Interviewer: What is the target?

Designer: Bacterial methylmalonyl-CoA epimerase, an enzyme that interconverts the two epimers of methylmalonyl-CoA. The site spans helices, strands and loops, and the design is a 67-residue helical minibinder. All structures and binding changes here are a computer model's predictions, with nothing measured.

Interviewer: The target reads: MYKKISHIGIVVEDIDVSSKFYTDCLGWVSEGIEEVLDQKVKVCFFTIGESRIELVQPTDENTGVYKFLEERGFKDTVHHIAYEVENIEKELENLKTKGVKLIDEKPRKGAHGMKIAFIHPKASNGVLVEICEPENK

The starting binder reads: MISEEAEEFLERMMELVESAGDPEDREEIGALLYIFQSYLFDGGDPEDIEEFMEQLQEILEEYEARN

What happens with A31->H and I35->T, in the binder's second helix?

Designer: The modelled interaction gets stronger. The starting design has no reliable placement, but now H31 nestles among the target's F68, H79, P121 and L128 and hydrogen-bonds to H79. T35 lies against target I103 and F118, with a backbone hydrogen bond to R108. Both side chains can combine packing with polar bonding, though their contributions can't be separated. This mutant becomes the parent sequence, the one further substitutions build on.

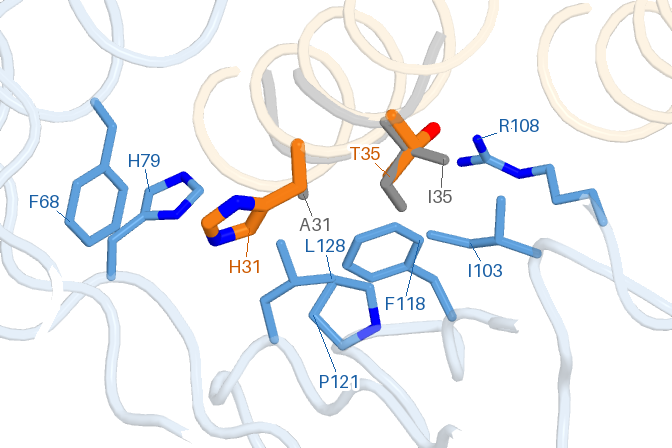
A31->H and I35->T near target F68, H79, I103 and F118, with old side chains gray, new ones orange and target residues blue. In every panel, a dashed line is a polar contact in that particular model; some don't hold up in repeat predictions, and the text doesn't count them.

Interviewer: How about Y34->L and Q37->Y in that helix, with I59->L in the third?

Designer: The modelled interaction weakens sharply, and the binder has no dependable position. In the parent sequence, Y34 rests on the target's V65, H79, F118 and L128, Q37 bonds to the backbone of its N62 and G64, and I59 only grazes the surface. Losing the ring or the amide could be responsible. All three substitutions are dropped.

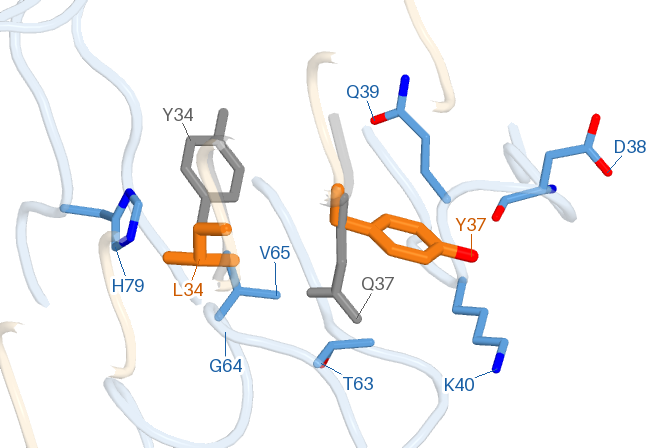
Y34->L and Q37->Y, overlaid on the parent's pose, near target T63, G64, V65 and H79.

Interviewer: And E28->H with T35->W, both in the second helix?

Designer: Much weaker, with no trustworthy placement in the model. E28 forms a salt bridge with target K122, which a mostly neutral histidine would struggle to replace. Tryptophan may also be too bulky for threonine's spot against target I103 and F118. The parent sequence stays.

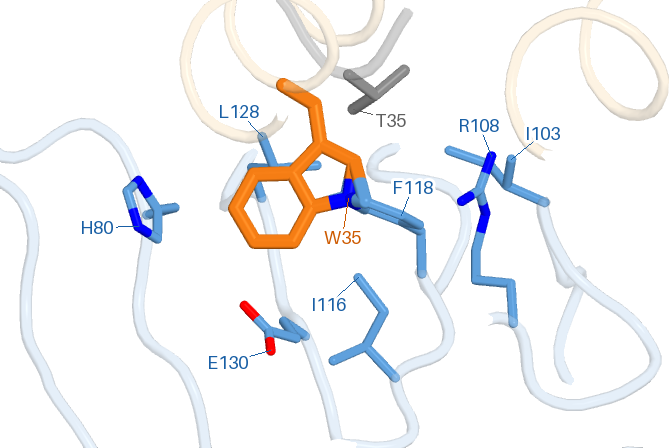
T35->W near target I103, R108 and F118.

Interviewer: What about E24->Q and L33->K in the second helix, plus E62->L in the third?

Designer: The modelled interaction falls off steeply, and the pose becomes uncertain. The binder gives up the acids that pair with target K122 and K101, and a charged lysine replaces the leucine against target G64. Any of these could hurt, and none is kept.

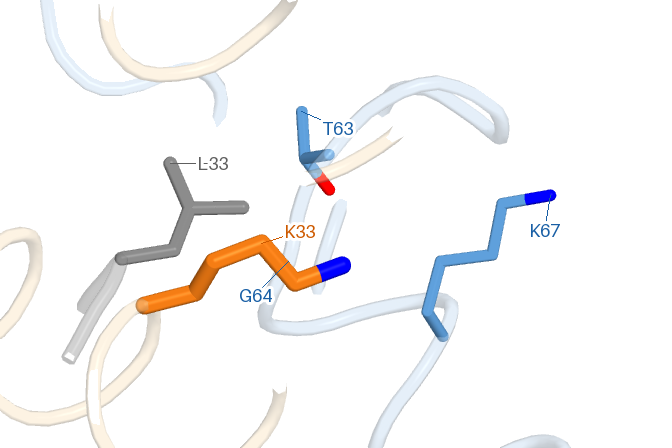
L33->K near target T63, G64 and K67.

Interviewer: Suppose only G30->A is made, in the second helix?

Designer: That makes the modelled interaction much stronger. Glycine just brushes target G64, whereas alanine's methyl group sits against K67 and F68. The binder's R26 and E27 also settle against target E71. The methyl probably fills a small gap, and alanine favors a helix more than glycine does. This is the new parent sequence.

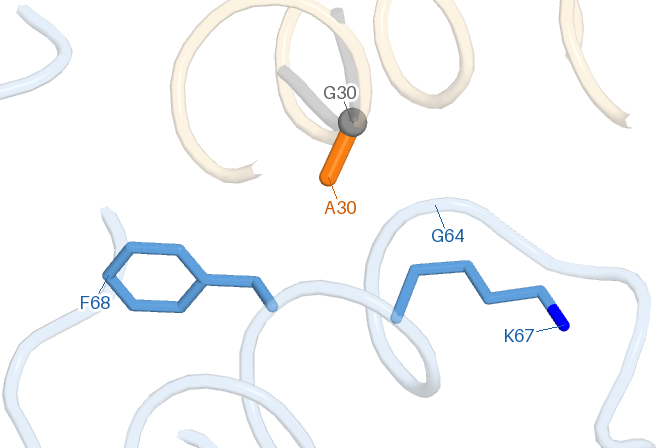
G30->A near target G64, K67 and F68.

Interviewer: Then L32->W in the second helix, with F52->H in the third?

Designer: The modelled interaction is far weaker. W32 keeps leucine's contact with target I103 and adds a hydrogen bond to H120, but the binder's Y63 loses its own bond to that histidine, and E28 leaves target P121. H52 still touches target I103 but no longer D104. The tryptophan may disturb its neighbors, though either substitution could be at fault. Both are discarded.

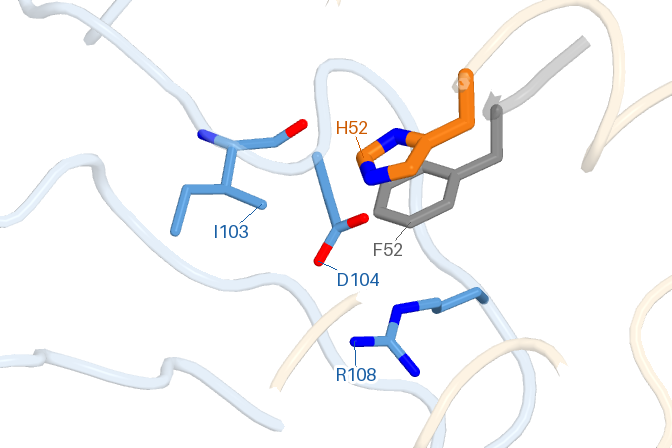
F52->H near target I103, D104 and R108.

Interviewer: What do R26->K and H31->M do in the second helix?

Designer: They weaken the modelled interaction greatly. K26 still touches target E71 but lacks arginine's salt bridge. M31 stays against target F68, P121 and L128, yet loses H79 and the hydrogen bond to it. Binder T35's backbone bond to target R108 goes too. This suggests that packing alone doesn't replace those polar links, and the parent sequence stands.

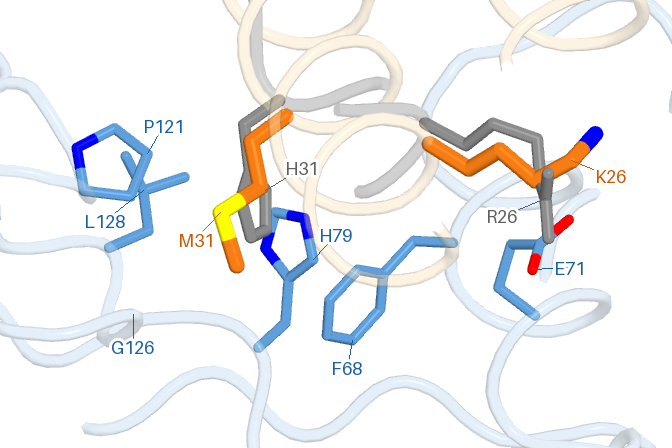
H31->M and R26->K near target F68, E71, H79 and P121.

Interviewer: And E24->Y with L32->M, in the same helix?

Designer: The result is a much weaker modelled interaction. Tyrosine gives up E24's salt bridge with target K122 and finds no lasting partner. Methionine touches target I103 as leucine does, so the lost charge pair is the visible suspect, though methionine's flexibility could also cost something. Neither carries forward.

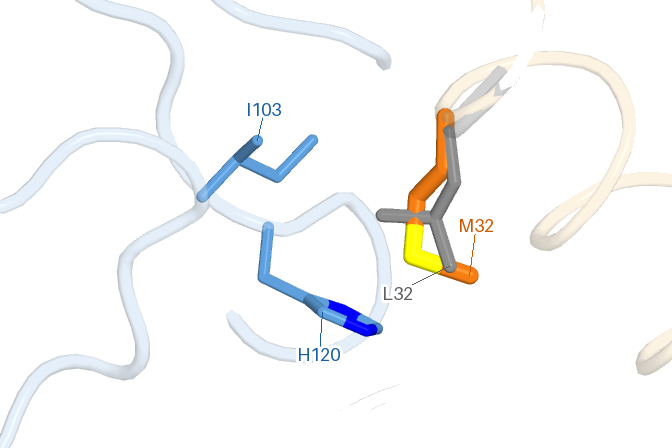
L32->M near target I103 and H120.

Interviewer: What of E51->L and Y63->N, in the third helix?

Designer: A large loss for the modelled interaction. E51's salt bridge with target K106 and Y63's hydrogen bond to target H120 both disappear, and neither replacement holds a contact. Leucine has no charge, and asparagine is probably too short. Binder E28 picks up a bond to H120 while leaving P121, which apparently doesn't compensate. The mutant is set aside.

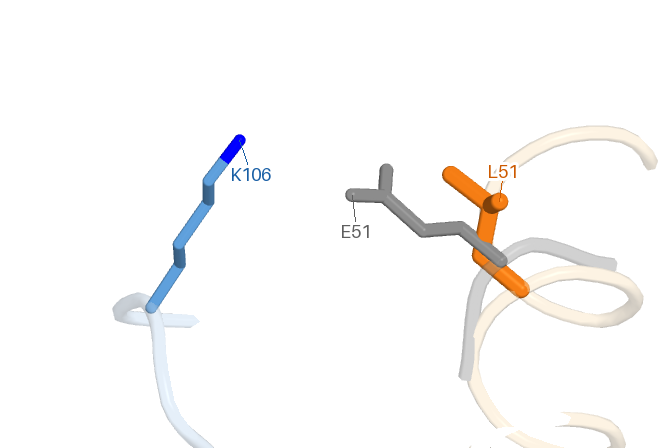
E51->L near target K106.

Interviewer: How does Q37->L fare alone, in the second helix?

Designer: The modelled interaction becomes far weaker, with no clear docking position. Glutamine lies along target T63 and hydrogen-bonds to the backbone of N62 and G64, where a loop runs into a helix. Leucine is similar in size but can't make those side-chain bonds, so polarity seems to matter here. Q37 stays.

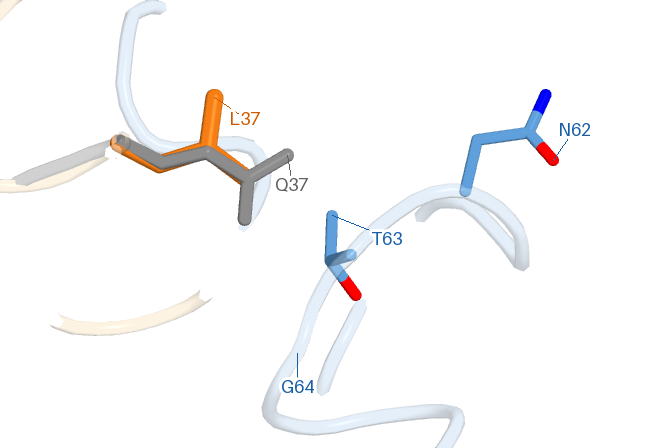
Q37->L near target N62, T63 and G64.

Interviewer: And E27->I with Q37->Y, in that helix?

Designer: Again the modelled interaction drops heavily, and the placement is unreliable. Isoleucine can't reproduce E27's salt bridge with target R72. Tyrosine has a hydroxyl, but its long, rigid ring probably can't position it where Q37's amide meets the target backbone. Their effects aren't separable, and both are dropped.

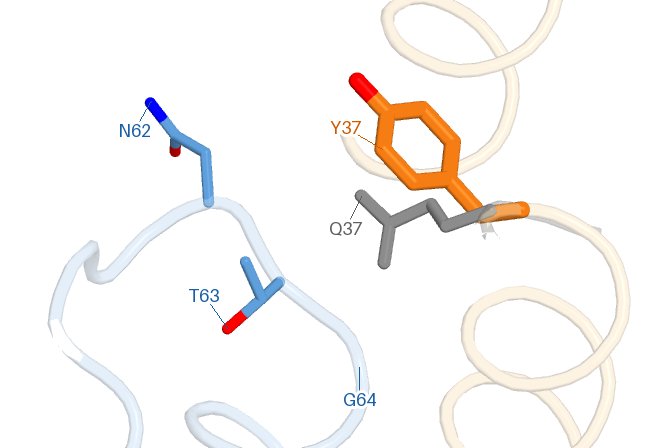
Q37->Y, overlaid on the parent's pose, near target N62, T63 and G64.

Interviewer: What about D42->M, further along the second helix?

Designer: This one substitution leaves the modelled interaction much weaker and the pose in doubt. Aspartate hydrogen-bonds to target Q39, with K109 nearby. A longer, nonpolar methionine plausibly suits that polar setting poorly, so D42 remains.

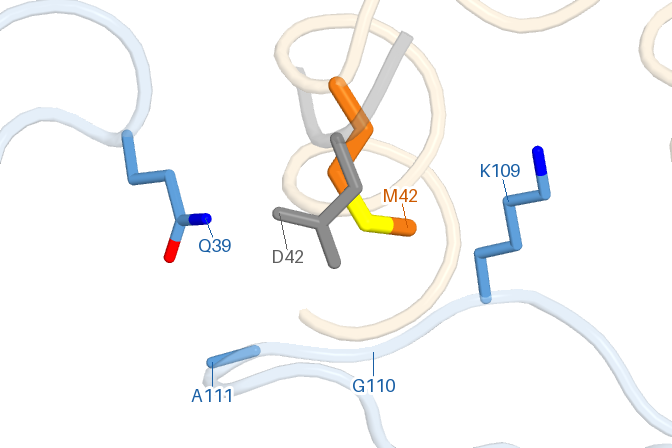
D42->M near target Q39, K109 and G110.

Interviewer: Take V17->Q in the first helix, with P23->Q and Y34->W in the second.

Designer: Together they strengthen the modelled interaction. Q17 touches target K67 as valine does. Q23 hydrogen-bonds to the backbone of target E71, which proline only skims. W34 keeps tyrosine's contacts with target G64, V65, H79, F118 and L128, and its larger ring reaches H80. Elsewhere, binder D48 pairs with target K106, while L33 leaves target T63. The new bond and broader packing may both help, and all three substitutions enter the parent sequence.

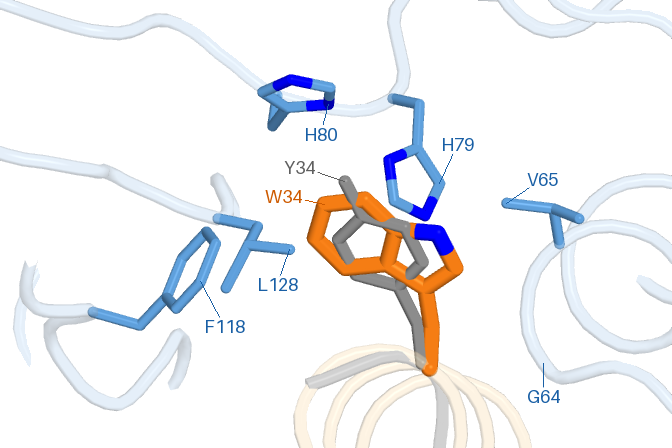
Y34->W near target V65, H79, H80, F118 and L128.

Interviewer: What follows from E27->L, Q37->E and F41->G, all in the second helix?

Designer: The modelled interaction is about unchanged. L27 loses the salt bridge but lies against target F68, E71 and R72. E37 keeps a bond to the backbone of target G64, though not N62, and G41 hardly reaches target D38 and Q39, where the phenyl ring rests. Binder H31's bond to target H79 and W34's contact with G64 also go. New first-helix contacts, from M14 and E18 to target K67, may offset these losses. The parent sequence is retained.

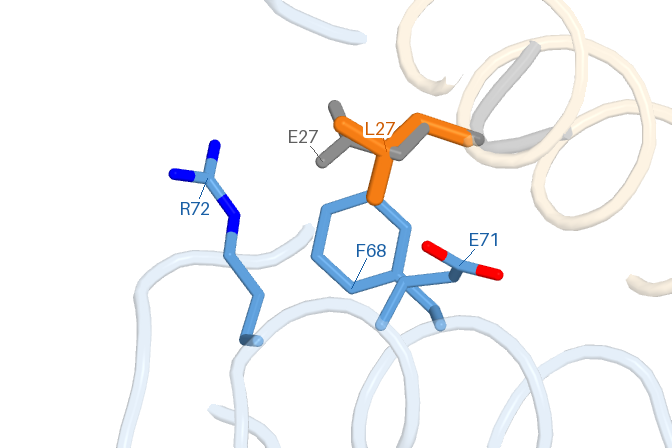
E27->L near target F68, E71 and R72.

Interviewer: And L33->I alone, in that helix?

Designer: The modelled interaction holds roughly steady. Isoleucine, equally large and nonpolar, covers target G64 just as leucine does. Binder M14 gains contact with target T63, and E27 with R72, without evident benefit. L33 stays.

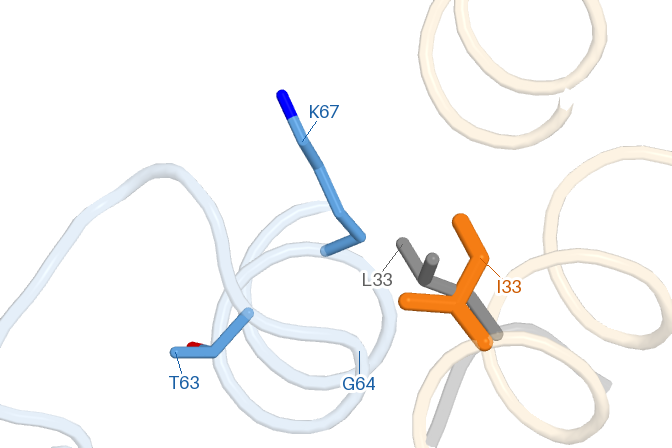
L33->I near target T63, G64 and K67.

Interviewer: What about S38->T in the second helix and F52->K in the third?

Designer: The modelled interaction grows stronger. Threonine preserves serine's hydrogen bond to target R108. Where F52 simply leans on target I103 and D104, lysine bonds to the I103 backbone and forms a salt bridge with D104, although binder D48's pairing with target K106 is lost. Matching that acid with a positive charge is a plausible explanation, but threonine may contribute. Both are kept.

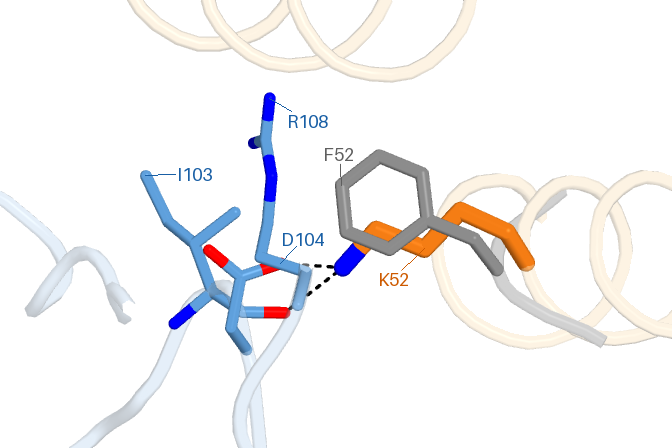
F52->K near target I103, D104 and R108.

Interviewer: Which design comes out best overall?

Designer: That last mutant, with a confidently predicted interface and a much stronger modelled interaction than the start. It carries V17->Q, P23->Q, G30->A, A31->H, Y34->W, I35->T, S38->T and F52->K, and reads: MISEEAEEFLERMMELQESAGDQEDREEIAHLLWTFQTYLFDGGDPEDIEEKMEQLQEILEEYEARN

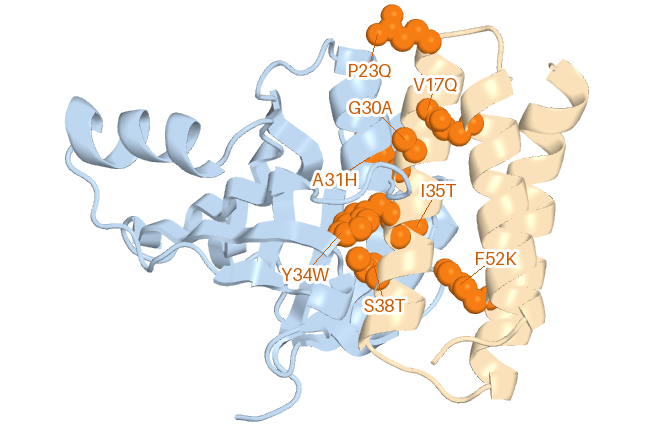
The final complex, with the target pale blue, the binder pale orange and side chains that differ from the start as orange spheres.

Interviewer: So what does this target want from a binder?

Designer: The predictions favor an interface carried by the second helix. At its center are A30 against the target's K67 and F68, H31 bonding to H79, a large aromatic at 34 beside V65, and a compact T35 on I103 and F118. Position 33 accepts leucine or isoleucine. Position 37 seems to need a polar group that reaches the target backbone, with 38 bonding to target R108 and aspartate preferred over methionine at 42.

Around that center, the model favors complementary charges: binder R26 for target E71, K52 for D104, and acids at 28, 51 and 62 for K122, K106 and K101. Binder Y63 adds a bond to target H120. These mostly rest on combined substitutions, and the salt bridge at 27 can be lost in at least one combination without evident cost.

The clearest things to avoid are glycine at 30, leucine at 37 and methionine at 42. More tentatively, the predictions argue against tyrosine at 37, tryptophan at 32 or 35, and removing the acids that face the target's lysines.